Q: The target is an HTH LytTR-type domain-containing protein from Bacteroides.

Target sequence: MNTIMKHHDLFFTDEGVLLSDSTKVRMIAYKDIVFFVTDRPYVIIGTEKKERIYVQTSMSRIAKCLPSCFCMCSQSVIINLSYVNAYENDQHTFRIYLRNGCIINASRRYHNILKTQIVSFKKMMMNRT

Starting binder: MRVPKRFAPEIVENSEALSESRKKLKDGTNEYFLLDQDKKGDRYLFIFNNDRNLQAIEMFPGQ

The two are predicted to dock like this:
């Protein structure tokens, strides 16, 4: 048995994710999560404060439990739509600029879904004013 | 006693220790956290379904 390193177990609540290790638990609100990215055997949670938190789970489990402000950009990346500043989309590329400074290139399978979801999310935010 | 789920962040923020048990019980369908506010305070059981979504919070008064 090795001296371990830790990674977190991930649970979902209505307000955010609950992260636990063997001794402590913390919550991170969904508004503070910028992205999820696969780094097998983990998923990395990127936060607004630039933390990178490793959790042992699958992208498919996360995708079905996250609120609708999150959208897949590829089989390995989920972004928070509230962090999208801009995007550039041409015939072959879809590039997303996040306000935390990250730039994400979406895979072709997700181009149409992303465009729809970004537009729909922006409309929803404008109607809240 | 059942506690509204919206209090989860406050309970987590004020909890001192995590119970070692986060395992599925014998029923095979749920996972449970037990959070202790202090050694003599109230204890909170978080009940998660098989997808690890929070379903309920039960509170047990302290000794």
């Amino acid at each position: 048995m090795n001296t371990i390193m830790k990674h977190h177990d991930l649970f979902f609540t209505d307000e955010g994710v609950l992260l636990s290790d063997s001794t402590k638990v913390r919550m991170i609100a969904y508004k503070d999560i910028v992205f999820f990215v696969t780094d097998r055997p983990y998923v990395i949670i990127g936060t607004e404060k630039k933390e990178r938190i490793y959790v042992q789970t699958s992208m498919s489990r996360i995708a079905k439990c996250l609120p609708s402000c999150f959208c897949m950009c590829s089989q390995s990346v989920i972004i928070n739509l509230s962090y999208v500043n801009a995007y550039e989309n041409d015939q072959h590329t879809f590039r997303i600029y996040l306000r935390n400074g990250c730039i994400i290139n979406a895979s072709r399978r997700y181009h149409n879904i992303l465009k729809t979801q970004i537009v729909s999310f922006k409309k929803m935010m404008m109607n809240r004013t | 006693m059942r506690v509204p789920k919206r209090f989860a962040p406050e309970i987590v923020e004020n909890s001192e220790a995590l119970s070692e048990s986060r395992k599925k019980l014998k029923d095979g369908t749920n996972e449970y956290f037990l959070l202790d506010q202090d050694k003599k305070g109230d204890r909170y059981l978080f009940i998660f379904n098989n997808d690890r979504n929070l379903q309920a919070i039960e509170m047990f008064p302290g000794q």

A: Every structure and outcome here is a model's prediction, not an experimental result.

Q: In which direction do the binder mutations E20K and E31R push binding?

A: Sharply downward, in the prediction. Binder Glu31 rests against target Phe11, while Glu20 has no steady partner. With both charges reversed, the mutant cannot be placed reliably, so no contacts explain the drop. The starting design remains the current lead.

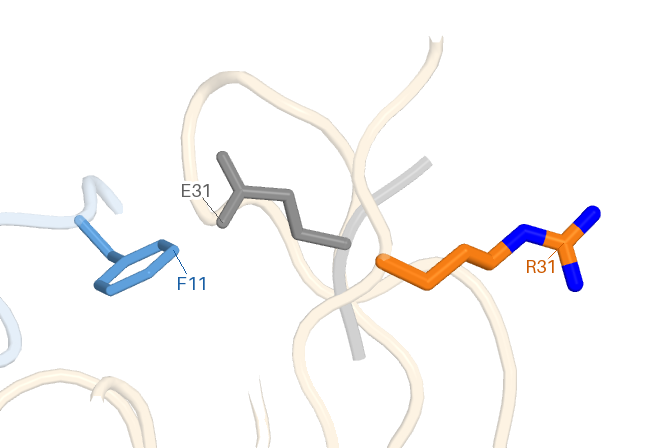
E31R is overlaid on the earlier pose near target Phe11, with the old side chain gray, the new one orange and the target blue. Dashes in these pictures mark polar contacts in a single prediction; the discussion ignores those that don't recur across predictions.

Q: Does the mutant with A17F and N53V bind less well than the current lead?

A: No, it is predicted to bind better, and both mutations are kept. Binder Ala17 only grazes target Thr23, whereas Phe17 lies against Thr23, Lys24 and Val25. In the binder's loop, Val53 settles against target Phe12 and Cys65, which Asn53 hardly reaches. The added nonpolar contact probably outweighs the packing lost at binder Phe33 and Leu35.

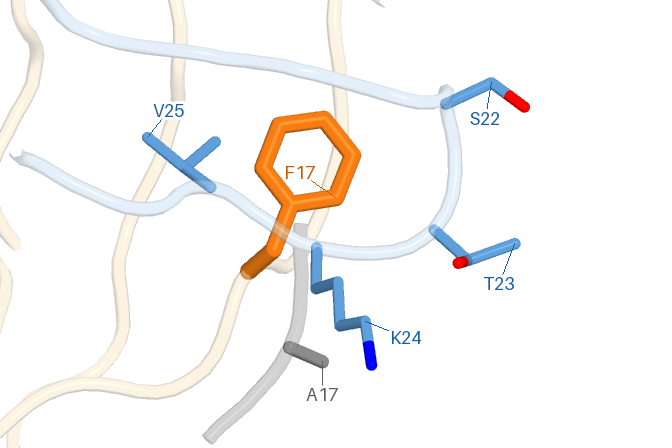
A17F is shown with target Ser22, Thr23, Lys24 and Val25.

Q: R52N with L54H: good idea or bad idea for binding?

A: Bad idea; predicted binding drops steeply. Binder Arg52 and Leu54 both form backbone hydrogen bonds with target Phe12. Arg52 also meets target Phe11 and makes a salt bridge to Asp9, while Leu54 covers target Thr13. The mutant has no dependable pose, perhaps because these side chains help hold the backbone pairing in place.

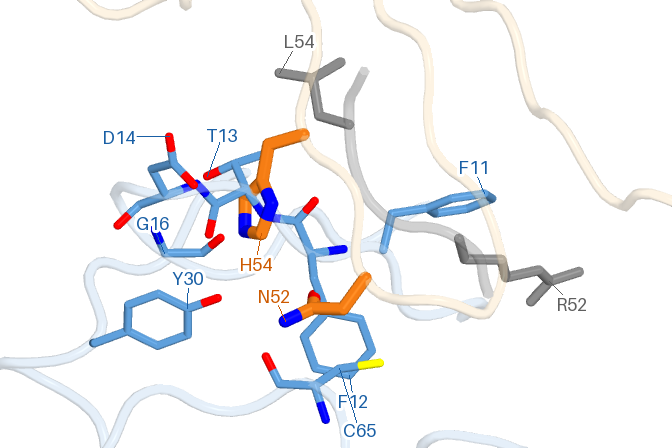
R52N and L54H are overlaid on the earlier pose near target Phe11, Phe12 and Thr13.

Q: Is the version with F17D and N50W a better binder than the current lead?

A: No, it is predicted to be far poorer, and its placement is uncertain. Binder Asp17 puts a short, charged group where a ring covered target Thr23 to Val25, which plausibly costs packing. Bulky Trp50, replacing an asparagine that only brushes target Arg61, may also contribute.

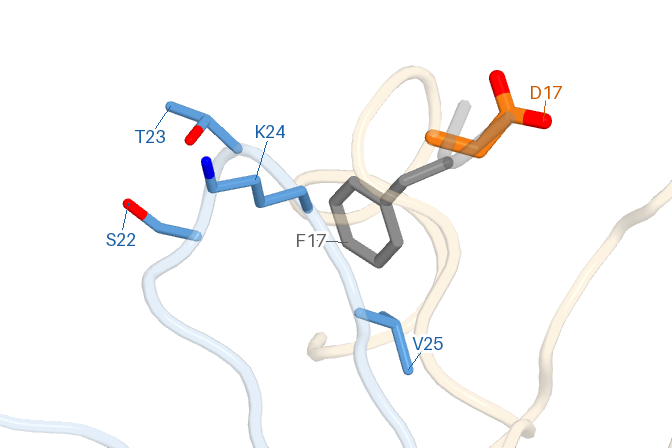
F17D is overlaid on the earlier pose beside target Ser22 to Val25.

Q: Which way do F17Y and R22P move binding?

A: Upward, by prediction, making this the current lead. Binder Pro22 trades arginine's salt bridge with target Asp9 for nonpolar contact with Phe11. Binder Tyr17 only skims target Thr23, but neighboring Leu18 gains packing and a backbone hydrogen bond there, and binder Leu35 regains target Val25. The strand may sit better overall, though neither mutation can be credited alone.

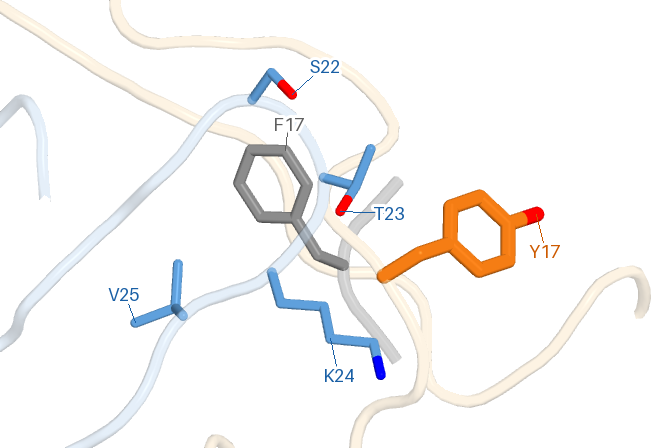
F17Y is shown with target Ser22 to Val25.

Q: Does the mutant with Y17F and E20K bind less well than the current lead?

A: Yes, it is modelled to bind less well. Binder Phe17 reaches target Val25, and Lys20, unlike the unpartnered glutamate, engages target Ser20, Thr23 and Lys24. However, binder Leu18 loses its backbone bond and packing with target Thr23, and binder Val12 leaves target Val25. Those losses may outweigh the gains.

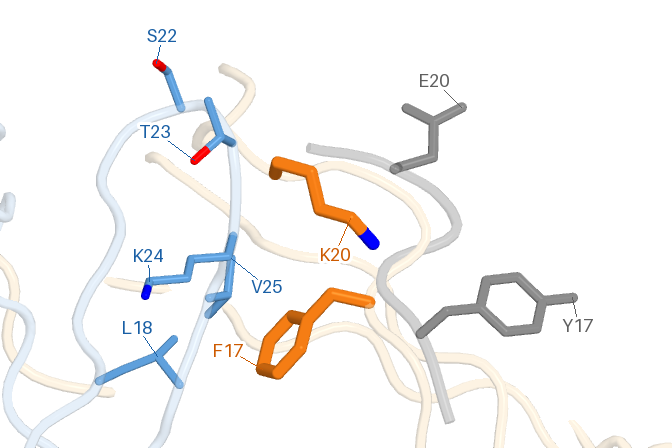
E20K and Y17F are shown near target Leu18 and Ser22 to Val25, with the old binder overlaid on the new pose.

Q: P9M plus V12A: good or bad for binding?

A: Bad; computed binding falls a long way. In the binder's helix, Met9 keeps proline's contacts with target Glu15 and Met27 and adds Gly16 and Ile28. Binder Ala12 touches target Met27 instead of valine's partners, Val25 and Arg26, and binder Leu18 lets go of target Thr23. Enlarging one helix residue while shrinking another may seat the binder less well.

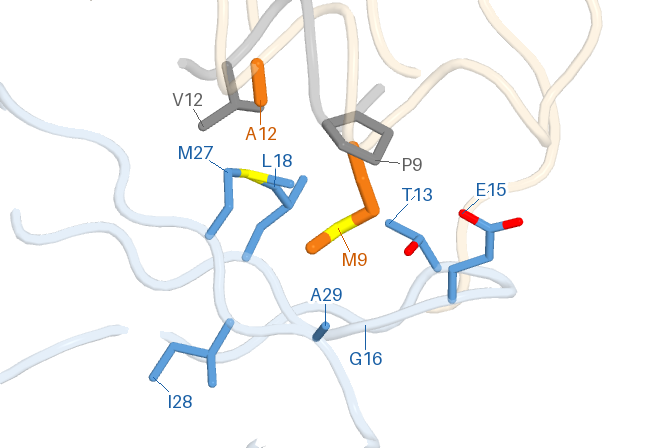
P9M and V12A are shown with target residues including Glu15, Gly16, Met27 and Ile28.

Q: Do K5R and P22K make a better binder than the current lead?

A: No, a poorer one is predicted. Binder Arg5 forms a salt bridge with target Asp14, which Lys5 scarcely reaches in the current lead. But binder Lys22 finds no steady partner where proline met target Phe11, and binder Leu18 loses its hold on target Thr23. The salt bridge apparently cannot compensate.

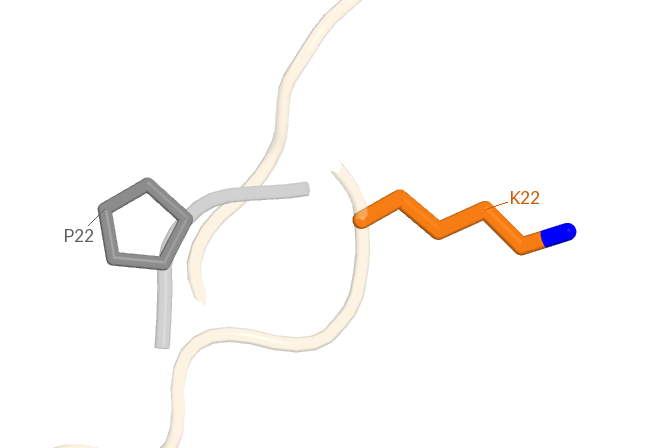
P22K is shown with the old binder overlaid on the new pose.

Q: Where do R6H and L54W take binding?

A: Far downward, according to the prediction. Binder Arg6 only grazes target Glu15, whereas Leu54 sits on target Thr13 and pairs with the backbone of Phe12. Tryptophan may be too large for that spot, but without a trustworthy pose this is a guess.

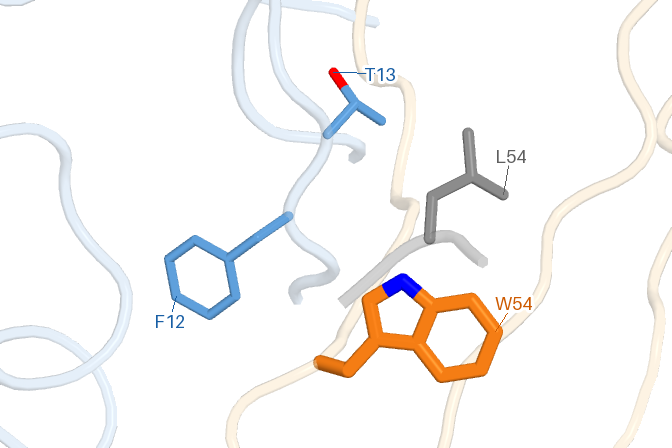
L54W is overlaid on the earlier pose beside target Phe12 and Thr13.

Q: Does the mutant with L18I and E31L bind less well than the current lead?

A: Yes, far less well in the model, with no settled pose. Binder Leu18 lies along target Thr23 to Val25, bonded to the backbone of Thr23, and binder Glu31 touches target Phe11. Isoleucine branches closer to the backbone and might disturb that pairing, although Leu31 could equally be responsible.

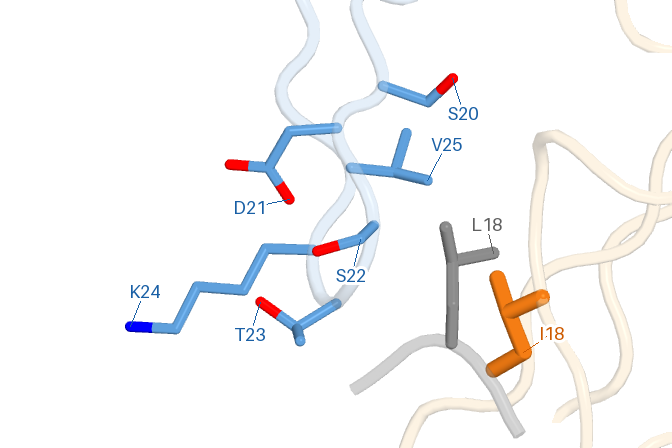
L18I is overlaid on the earlier pose beside target Ser20 to Val25.

Q: L18T with R52H: good idea or bad idea?

A: Bad idea; expected binding drops heavily, and the mutant cannot be positioned with confidence. Binder Thr18 offers target Thr23 to Val25 less nonpolar surface than leucine does. Binder His52 lacks the reach and steady charge that arginine brings to target Asp9 and Phe11. Either change could matter.

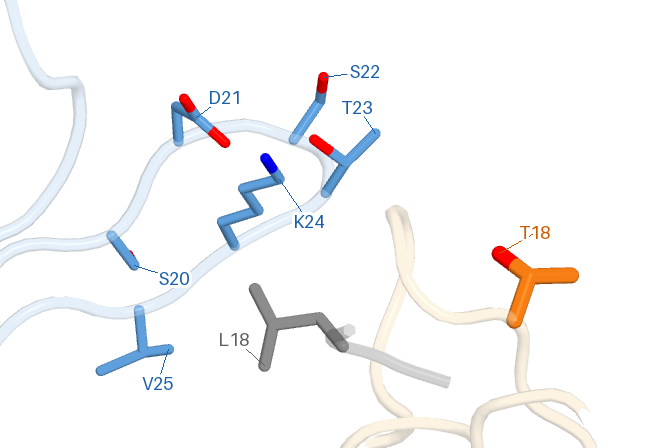
L18T is overlaid on the earlier pose beside target Ser20 to Val25.

Q: Is the version with Y17F and D36F a better binder than the current lead?

A: Yes, it is predicted to be better, and it becomes the current lead. Binder Phe17 covers target Thr23, Lys24 and Val25, where tyrosine made little contact. Binder Phe36 replaces an unpartnered aspartate and also reaches target Val25. The pose shifts: binder Val12 moves onto target Leu18, binder Glu20 hydrogen-bonds to target Ser20, and the backbone bond to target Thr23 disappears. That bond is therefore dispensable here, perhaps because two rings now cover the nonpolar valine.

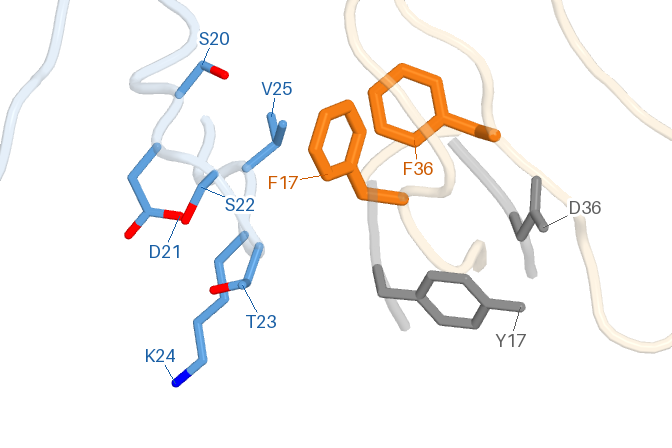
Y17F and D36F are shown with target Ser20 to Val25.

Q: In which direction do F17W and R52F push binding?

A: Steeply downward, as computed. Binder Trp17 keeps phenylalanine's partners, and Phe52 preserves arginine's contacts with target Phe11 and Phe12. It even lies against target Arg61, removing a close pair of positive charges. Binder Glu20 loses its hydrogen bond to target Ser20, but the contacts hardly explain so large a drop.

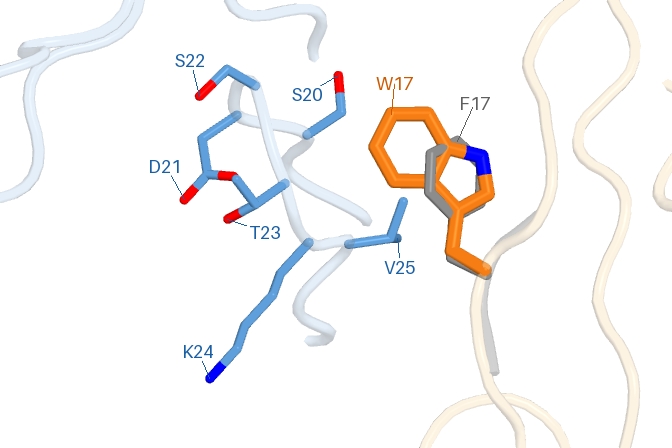
F17W is shown with target Ser20 to Val25.

Q: Does the mutant with L34V and R52Y bind less well than the current lead?

A: Yes, predicted binding is much weaker. Binder Leu34 rests on target Phe11, while the shorter Val34 merely brushes target Leu18. Binder Tyr52 keeps target Phe11 and Phe12 and leans on Arg61, yet binder Pro9, Phe46 and Val53 all lose contacts. Reduced packing is a plausible cause, with the two mutations' shares unknown.

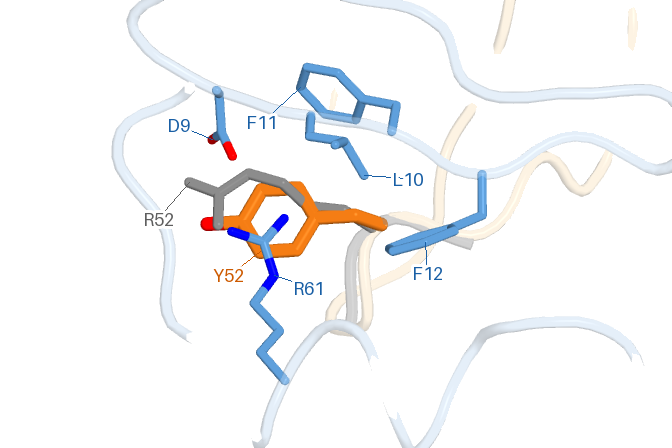
R52Y is shown with target Asp9 to Phe12 and Arg61.

Q: K5R with L34F: good or bad for binding?

A: Good; predicted affinity rises, and both mutations join the current lead. Binder Phe34 keeps leucine's contact with target Phe11 and extends across Leu18, Ser20 and Val25. A broad ring seems well suited to this largely nonpolar strand surface. Binder Arg5 retains the salt bridge that Lys5 makes with target Asp14 in this pose and also packs against it. Either or both may help.

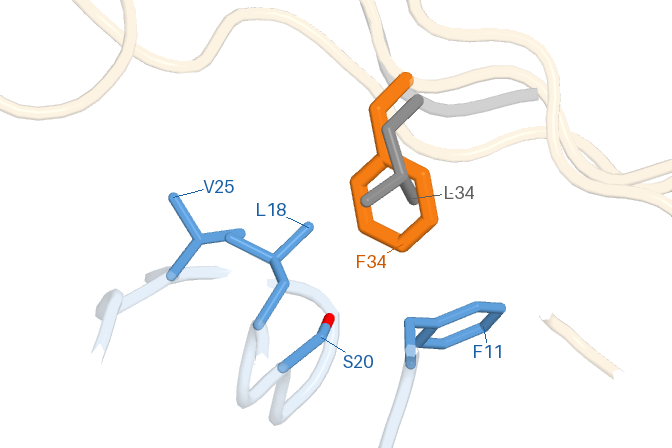
L34F is shown with target Phe11, Leu18, Ser20 and Val25.

Q: Do F17W and F34V give a better binder than the current lead?

A: No, a far poorer one in the prediction. Binder Val34 retains only target Phe11. Binder Trp17 leaves target Thr23 and Lys24 for the surface that binder Phe34 had covered. One ring apparently cannot do the work of two.

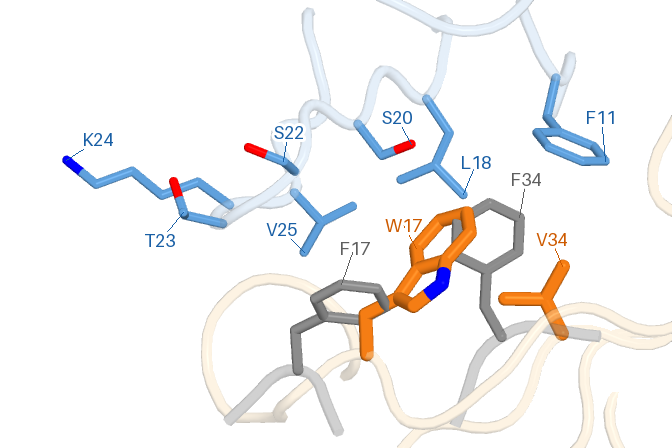
F17W and F34V are shown with target Phe11, Leu18, Ser20 and Ser22 to Val25.

Q: Which way do F48I and R52P move binding?

A: Strongly downward, the model predicts. Binder Phe48 spans target Phe11, Thr13 and Leu18, while Ile48 reaches only Phe11. Binder Pro52 keeps the backbone bond to target Phe12, but binder Asp51 loses its salt bridge to target Lys64, and binder Val53 leaves target Phe12. A smaller side chain and a stiffened loop may both contribute.

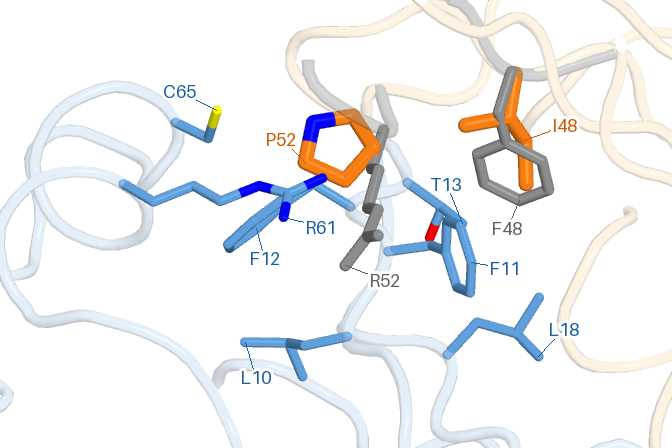
R52P and F48I are shown with target residues including Phe11, Phe12, Thr13 and Leu18.

Q: Which design ranks highest overall?

A: The one carrying K5R, A17F, R22P, L34F, D36F and N53V. It is predicted to bind far better than the start, with a confidently modelled interface.

Its sequence: MRVPRRFAPEIVENSEFLSESPKKLKDGTNEYFFLFQDKKGDRYLFIFNNDRVLQAIEMFPGQ

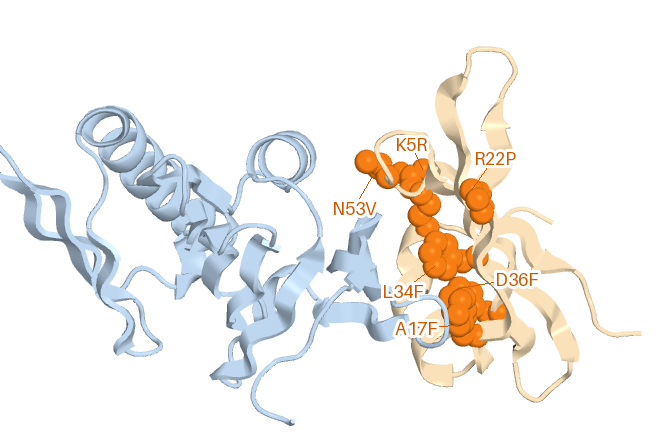
The final complex shows the target in pale blue and the binder in pale orange, with side chains that differ from the start as orange spheres.

Q: What does this target want from a binder?

A: The predictions favor nonpolar cover over target Phe11, Leu18 and Val25, supplied by phenylalanines at binder positions 17, 34, 36 and 48. In the binder's loop, they favor Arg52 and Leu54 pairing with the backbone of target Phe12, a compact nonpolar Val53 against target Phe12 and Cys65, and acidic Asp51 opposite target Lys64. In the binder's helix, they favor a positive residue at position 5 for target Asp14, with Pro9 and Val12 against target Met27.

Because the mutations come in pairs, the warnings are tentative. The predictions disfavor aspartate or tryptophan at binder position 17, smaller side chains at 12, 34 or 48, lysine at 20 or 22, and replacing binder Leu18, Glu31 or Leu54. Every mutant that replaces binder Arg52 ranks far lower, even when its backbone hydrogen bond survives.